# A minibinder against holo-[acyl-carrier-protein] synthase

A tryptophan, in the company of several phenylalanines and basic side chains, marked the binding site on the target, bacterial holo-[acyl-carrier-protein] synthase. All structures and binding effects described here were predicted by a model, and none is an experimental finding.

Target sequence: MRVKCGVDIIEISRVQKSIDNLGVSFLNKIFTEKEIEYCEKKGKSRYEHYAARFAVKEAVFKAISKTLEDKYSISWKNIETTNDEQGRPRVEITNINNNIIEDIDISISHCKEYAIANAVVVLNN

Starting 88-residue minibinder: SKLEKIDKLIDEAAEETKKVDFDDESNSKKKKEAFEAIEKAFKAMAEGKLSKEEKQKFLDKVLDKILDRVFSVVLDILDAFEEIVLKN

A model of the two together, with the target as the first chain:
């Protein structure tokens, strides 16, 4: 098998609750500095963007975890969503063997109540 | 001391989570044991009449020691912390 996928859907309100109740401890454990900067610029809409990035981390982890020799060497911040110059989301994965993954792409969608992320991973042989 | 007991219980919960694949859909006695260890630590925190600073210290330890191991159930764990520790 050369292609793996993962999907995750999350209630935006659950992520908002953790942010509001646990504050910077939760933010700094789960999200990178770049992710926080991006989301905070969204003001009132920040929680849907946090939820989307949370969903990306879950979707990517699902896609790659069975392939990793030690899946617990990867943490939340090792799966980082960024945006290119055209605003398209991109994902970067750190703290893994670079020979495992040939390519990865993601897609994000959200509505008022939910965020969803999909990840497709092309594995090296 | 009560702080040492809580600290030990968090370490024990962290060790129990290392034994478990939370992404495995099968019913697992080990999943139940890990959740019980986590809840036991949280109940000890609630009973300890901890200062705000002490609660923050133990929250940071839970985040550091446990959350990377509970990817698929992390919000369930944090909901439990809020209900058991922060509300009491």
């Amino acid at each position: 098998m050369r292609v793996k996928c993962g999907v995750d859907i999350i209630e935006i309100s659950r992520v908002q609750k953790s942010i509001d109740n646990l504050g910077v401890s939760f933010l700094n454990k789960i999200f990178t500095e770049k992710e926080i900067e991006y989301c905070e610029k969204k003001g009132k809409s920040r929680y849907e963007h946090y939820a989307a990035r949370f969903a990306v981390k879950e979707a990517v982890f699902k896609a790659i975890s069975k392939t990793l020799e030690d899946k617990y060497s990867i943490s939340w911040k090792n799966i980082e969503t960024t945006n290119d110059e055209q605003g398209r989301p991109r994902v970067e994965i750190t703290n893994i063997n670079n020979n495992i993954i040939e390519d990865i792409d993601i897609s994000i969608s959200h509505c008022k109540e939910y965020a969803i992320a999909n990840a497709v991973v092309v594995l090296n042989n | 001391s009560k702080l040492e007991k809580i600290d030990k219980l968090i370490d024990e919960a962290a060790e129990e989570t290392k034994k478990v694949d939370f992404d495995d859909e099968s019913n697992s006695k080990k999943k139940k044991e890990a959740f019980e260890a986590i809840e036991k630590a949280f109940k000890a925190m609630a009973e300890g009449k901890l200062s705000k600073e002490e609660k923050q210290k133990f929250l940071d330890k839970v985040l550091d020691k446990i959350l990377d191991r509970v990817f698929s159930v992390v919000l369930d764990i944090l909901d439990a912390f809020e209900e058991i520790v922060l509300k009491n």

In each round, a script made two replacements in the parent, the best binder so far.

## Helix 3 and its neighbours

Round 1 combined Leu59→Lys and Leu63→Lys in helix 3. Leu59 had touched target Leu22, and Leu63 target Ser25 and Lys29. The variant probably bound far less strongly. No reliable complex emerged, perhaps because positive charges suited neither a nonpolar contact nor the vicinity of Lys29.

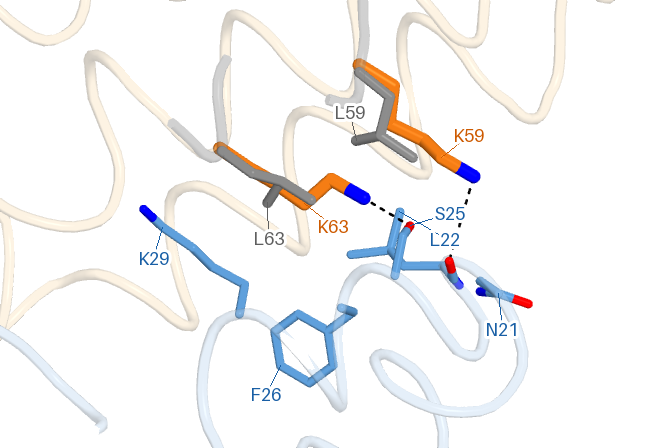
Leu59→Lys and Leu63→Lys near target Leu22, Ser25 and Lys29, with old side chains gray, new ones orange and target residues blue. Each close-up shows one of several predicted models, with close polar atoms joined by dashes; the text counts only contacts that most of the models share.

Round 2 tried Gln56→Tyr and Leu67→Phe. Gln56 had hydrogen-bonded to target Ser25, while Leu67 touched target Lys29 and made a backbone hydrogen bond with Trp76. The complex was predicted to form less readily. Tyr56 met target Leu22 and Phe67 met Ile30 and Trp76, but binder Asp68 ceded its Lys29 salt bridge to Asp64, suggesting that the rings disturbed the helix's fit.

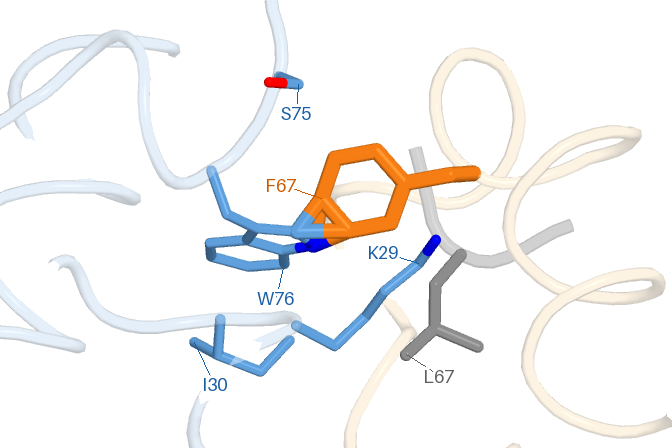
Leu67→Phe beside target Lys29, Ile30 and Trp76.

Round 3 paired Arg69→Met with Leu78→Glu in helix 4. Arg69 had rested on target Tyr72, and Leu78 on target Leu22 and Phe26. In short, binding was likely far worse. Met69 kept Tyr72, whereas Glu78 exchanged Phe26 for target Ser18. Placing a carboxylate against a nonpolar patch was a plausible cost.

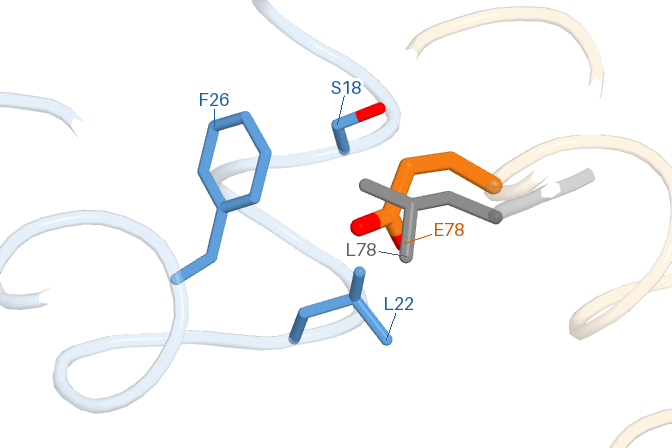
Leu78→Glu beside target Ser18, Leu22 and Phe26.

## The face of helix 4

Round 4 introduced Asp79→His and Leu86→Glu. Asp79 had formed salt bridges with target Arg14 and Lys17; Leu86 only grazed target Asn21 and Leu22. This was probably a worse binder. His79 touched both basic residues without pairing charges, a possible source of the loss, and Glu86 found no lasting partner.

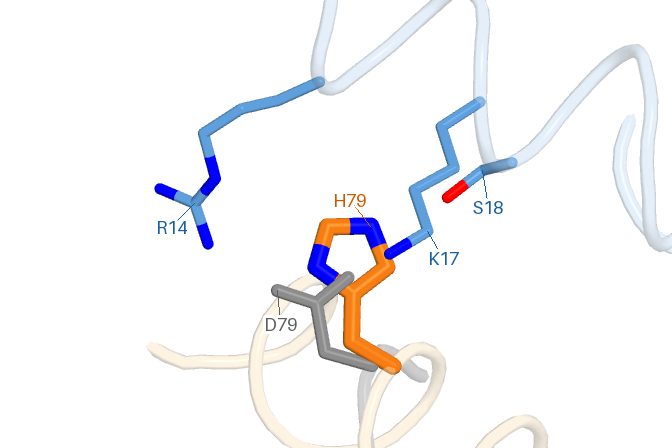
Asp79→His beside target Arg14 and Lys17.

Round 5 made Val20→Trp, in a loop, and Leu75→Trp. Val20 had a backbone hydrogen bond with target Tyr72, and Leu75 lay against target Ile10, Arg14 and Phe54. The variant underperformed the parent in the predictions. Trp20 kept the bond and Trp75 added target Val15 and Phe26, but binder Asp76 lost target Arg14 and Leu78 lost Leu22. The indole may have crowded its neighbours.

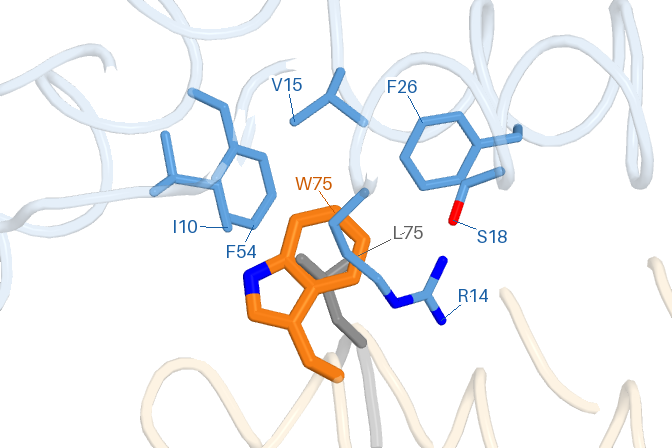
Leu75→Trp among target Ile10, Arg14, Val15, Phe26 and Phe54.

Round 6 brought Val74→Thr and Asp79→Glu. Val74 had touched target Phe54 and Trp76, while Asp79 paired with target Arg14 and Lys17. The change was predicted to enhance affinity, and the variant became the parent. Thr74, shaped much like valine, kept both aromatic contacts, and Glu79 paired with Arg14 alone. The contacts did not explain the gain.

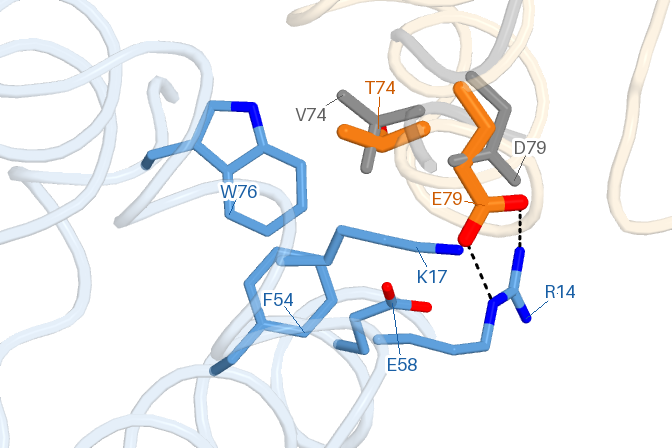
Val74→Thr and Asp79→Glu with target Arg14, Lys17, Phe54 and Trp76.

Round 7 tested Thr74→Lys and Leu75→Phe. Thr74 had lain on target Phe54 and Trp76, and Leu75 on target Ile10, Arg14, Phe54 and, in this parent, Phe26. The variant probably bound much less strongly. Lys74 gained a salt bridge with target Glu58, Phe75 traded Phe26 for Val15, and binder Leu67 lost its backbone bond with Trp76. The larger side chains may have fitted poorly.

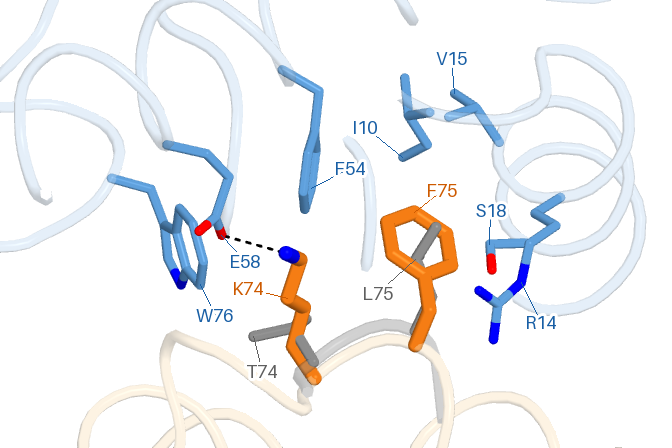
Thr74→Lys and Leu75→Phe with target Val15, Phe54, Glu58 and Trp76.

Round 8 applied Asp76→Ser and Glu79→Ala to the two acids paired with target Arg14. The complex was expected to form less readily. Neither new residue held a steady contact, which suggested that charge pairing with Arg14 had been useful.

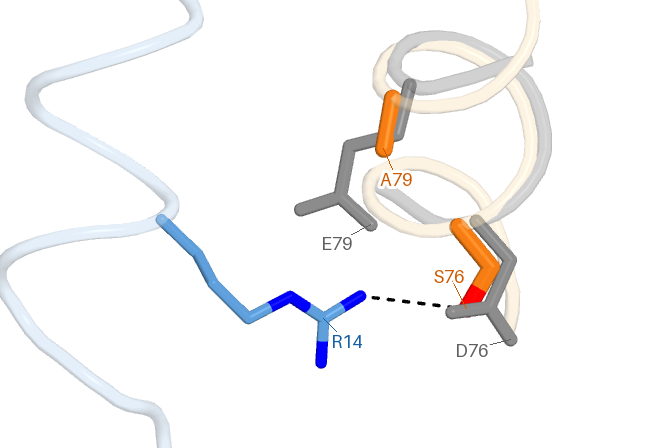
Asp76→Ser and Glu79→Ala beside target Arg14.

Round 9 combined Leu78→His and Glu79→Tyr. Leu78 had covered target Leu22 and Phe26, and Glu79 had paired with target Arg14. The likely result was far worse binding. The model could not place the binder with confidence; losing an aliphatic contact and a salt bridge together was one possible cause.

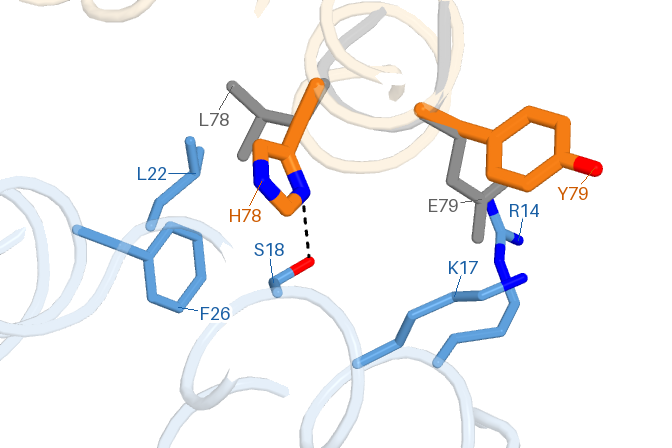
Leu78→His and Glu79→Tyr with target Arg14, Leu22 and Phe26.

## Across helices 3 and 4

Round 10 tried Leu63→Gln and Leu75→Ile. Leu63 had touched target Ser25 and Lys29, and Leu75 target Ile10, Arg14, Phe26 and Phe54. This was probably a poorer binder. Gln63 kept Lys29 and hydrogen-bonded to Ser25, but Ile75 lost Ile10 and Phe26. Branching nearer the backbone may have shortened its reach.

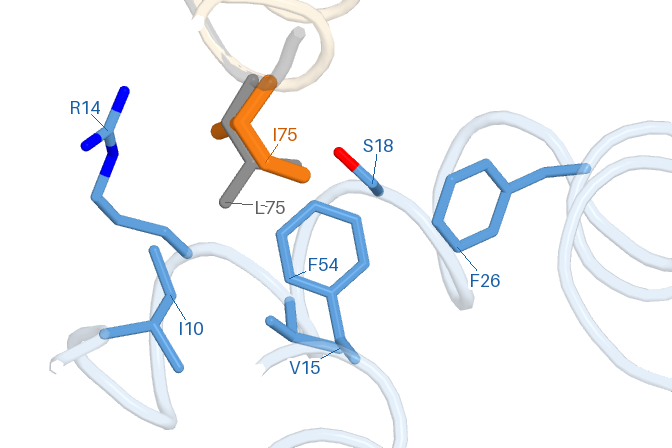
Leu75→Ile among target Ile10, Arg14, Phe26 and Phe54.

Round 11 made Leu63→Val, at the contact with target Ser25 and Lys29, and Arg69→Glu, at target Tyr72. In the predictions, the variant fell far short of the parent. Val63 retained only its packing against Lys29, and Glu69 had no stable partner. Both side chains were perhaps too short for these surfaces.

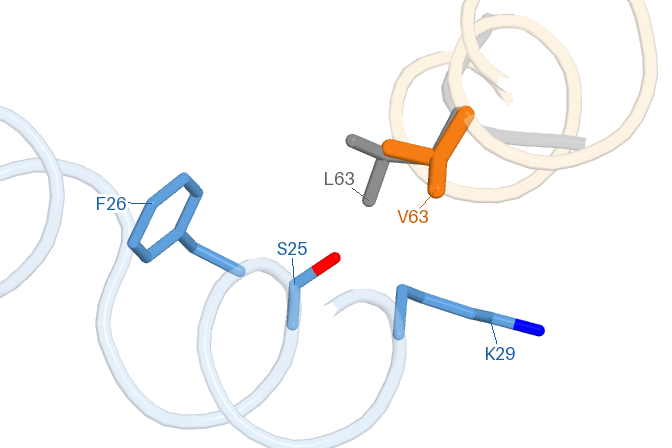
Leu63→Val beside target Ser25, Phe26 and Lys29.

Round 12 introduced Leu59→Lys and Leu75→Lys. Leu59 had touched target Leu22, and Leu75 had occupied the target pocket around Ile10, Phe26 and Phe54. The change greatly reduced predicted affinity. Lys59 kept Leu22 and bonded to the backbone of target Asn21. Lys75 left both phenylalanines, pairing with target Asp8 and bonding to the Ile9 backbone. These polar contacts apparently could not repay the lost hydrophobic burial.

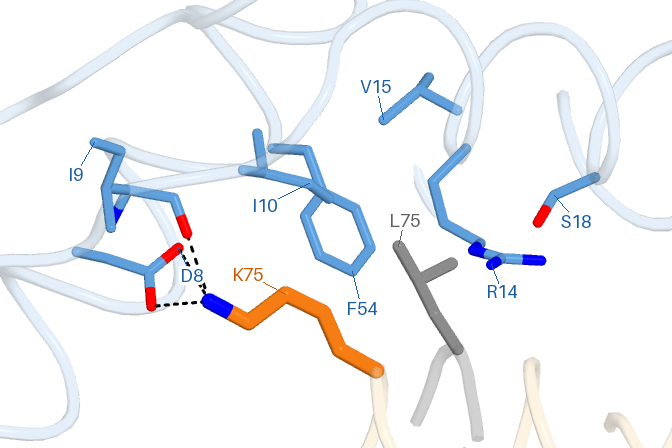
Leu75→Lys with target Asp8, Ile9, Ile10 and Phe54.

Round 13 paired Asp23→Lys with Asp68→His. Asp23, in a loop, had brushed target Phe61 and Ser65; Asp68 had a salt bridge with target Lys29 and a hydrogen bond to Ser75. The variant probably bound far more weakly. Lys23 reached target Phe61, Lys62 and Ser65, while His68 still touched Ser75 but lost both polar links. That loss, or like charges meeting at Lys62, could have been responsible.

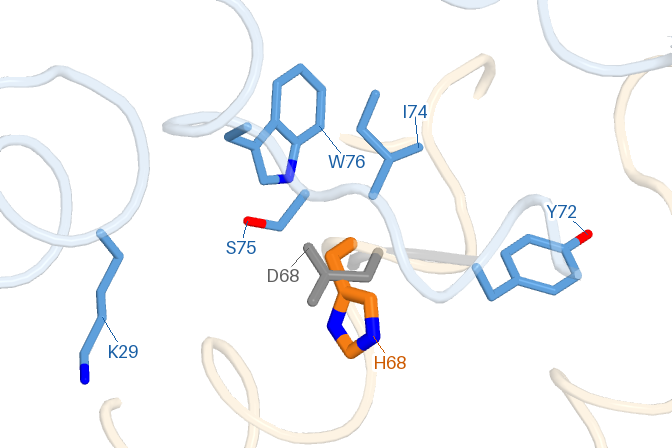
Asp68→His beside target Lys29 and Ser75.

Round 14 tested Leu75→Ala and Leu78→Ala. Together these leucines had covered target Ile10, Arg14, Leu22, Phe26 and Phe54. The modelled complex formed much less readily. Ala75 touched only Arg14, Ala78 touched target Ser18 and Leu22, and the binder shifted position. Methyl groups were presumably too small to fill the vacated space.

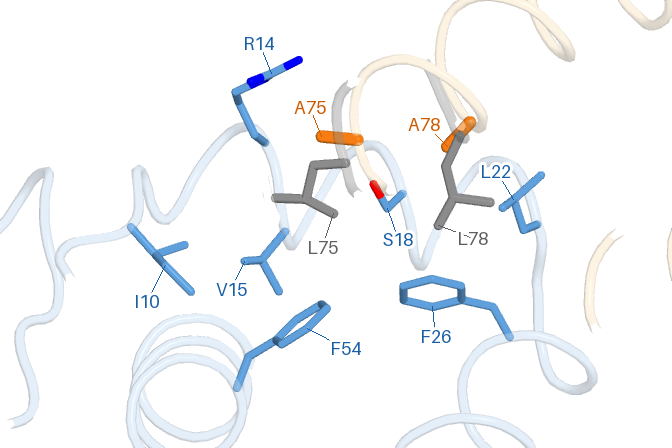
Leu75→Ala and Leu78→Ala with target Ile10, Leu22, Phe26 and Phe54.

Round 15 brought Arg69→Tyr and Glu82→Val. Arg69 had lain against target Tyr72, while Glu82 touched target Asn21 and Leu22 and hydrogen-bonded to the former. In short, binding was likely better, and both replacements were carried forward. Tyr69 and Val82 kept the same partners, without the hydrogen bond. An aromatic pairing at Tyr72, a nonpolar neighbour for Leu22, or both may have helped.

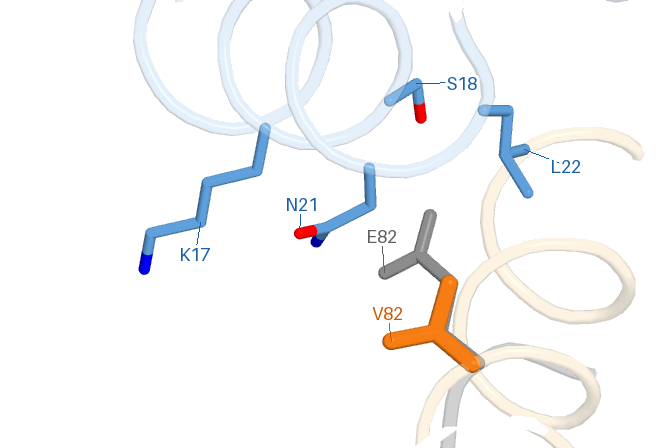
Glu82→Val beside target Asn21 and Leu22.

## Around the connecting loop

Round 16 made Phe71→Ile and Ser72→Arg in the loop between helices 3 and 4. Phe71 had rested on target Phe61 and Trp76, and Ser72 had skimmed target Glu58. This was probably a neutral change, and the parent was retained. Ile71 made only glancing contacts, and Arg72 approached the like charge of target Lys62. Gains elsewhere, including a salt bridge from binder Asp64 to target Lys29, may have compensated.

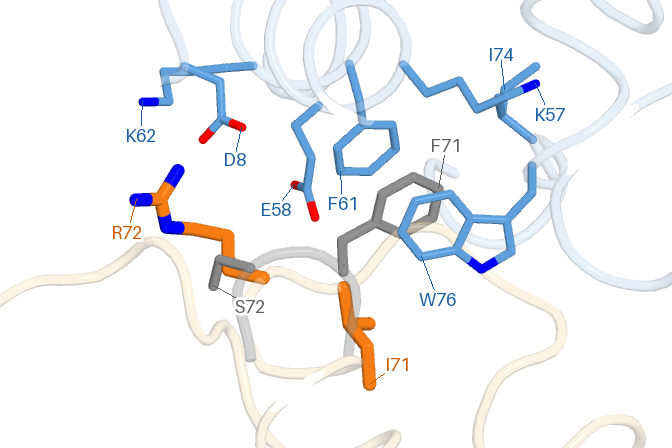
Phe71→Ile and Ser72→Arg with target Glu58, Phe61, Lys62 and Trp76.

Round 17 combined Leu67→Ile and Phe71→His. Leu67 had touched target Lys29 and made a backbone bond with Trp76, while Phe71 touched target Phe61 and Trp76. The variant was predicted to outperform the parent and took its place. Ile67 kept the bond and moved its packing from Lys29 to Trp76, while His71 retained Phe61 alone. This sharing of the two target rings may have fitted better, though neither replacement was tested separately.

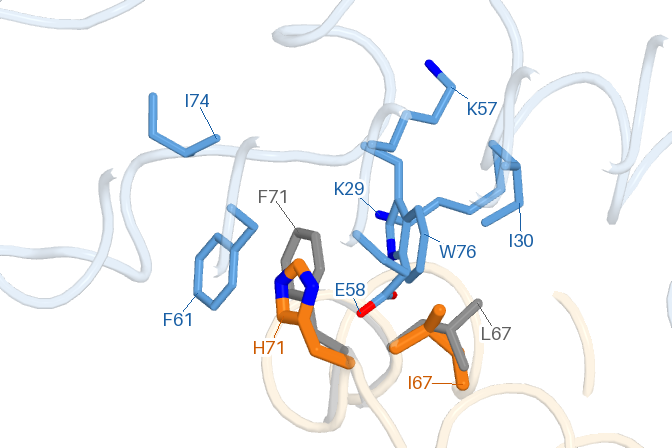
Leu67→Ile and Phe71→His with target Lys29, Phe61 and Trp76.

## The whole interface

The best design came from round 17 and was predicted to bind far better than the start. It carried Leu67→Ile, Arg69→Tyr, Phe71→His, Val74→Thr, Asp79→Glu and Glu82→Val.

Final sequence: SKLEKIDKLIDEAAEETKKVDFDDESNSKKKKEAFEAIEKAFKAMAEGKLSKEEKQKFLDKVLDKIIDYVHSVTLDILEAFVEIVLKN

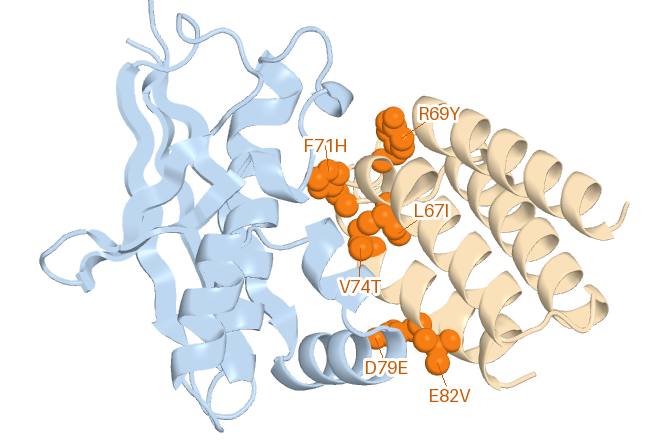
The final complex, with the target pale blue, the binder pale orange and side chains that differ from the start as orange spheres.

Because replacements came in pairs, preferences at single positions remained inferences. The predictions favored a core of binder Leu75 and Leu78 against target Ile10, Leu22, Phe26 and Phe54, supported by binder Leu59 and Leu63. Around it they favored acids facing the target's basic residues: Asp68 at Lys29, and Asp76 and Glu79 at Arg14. Compact branched side chains suited binder positions 67 and 74 against target Trp76, and position 82 against target Asn21 and Leu22. Binder Tyr69 and His71 supplied rings for target Tyr72 and Phe61, although a ring at 71 did not appear essential.

The predictions disfavored variants that put charges in place of the four leucines or at position 74, removed the paired acids, or made position 75 larger, smaller or differently branched. New contacts alone did not mark a better design: the favored variants preserved both the leucine core and the charge pairing with target Arg14 and Lys29.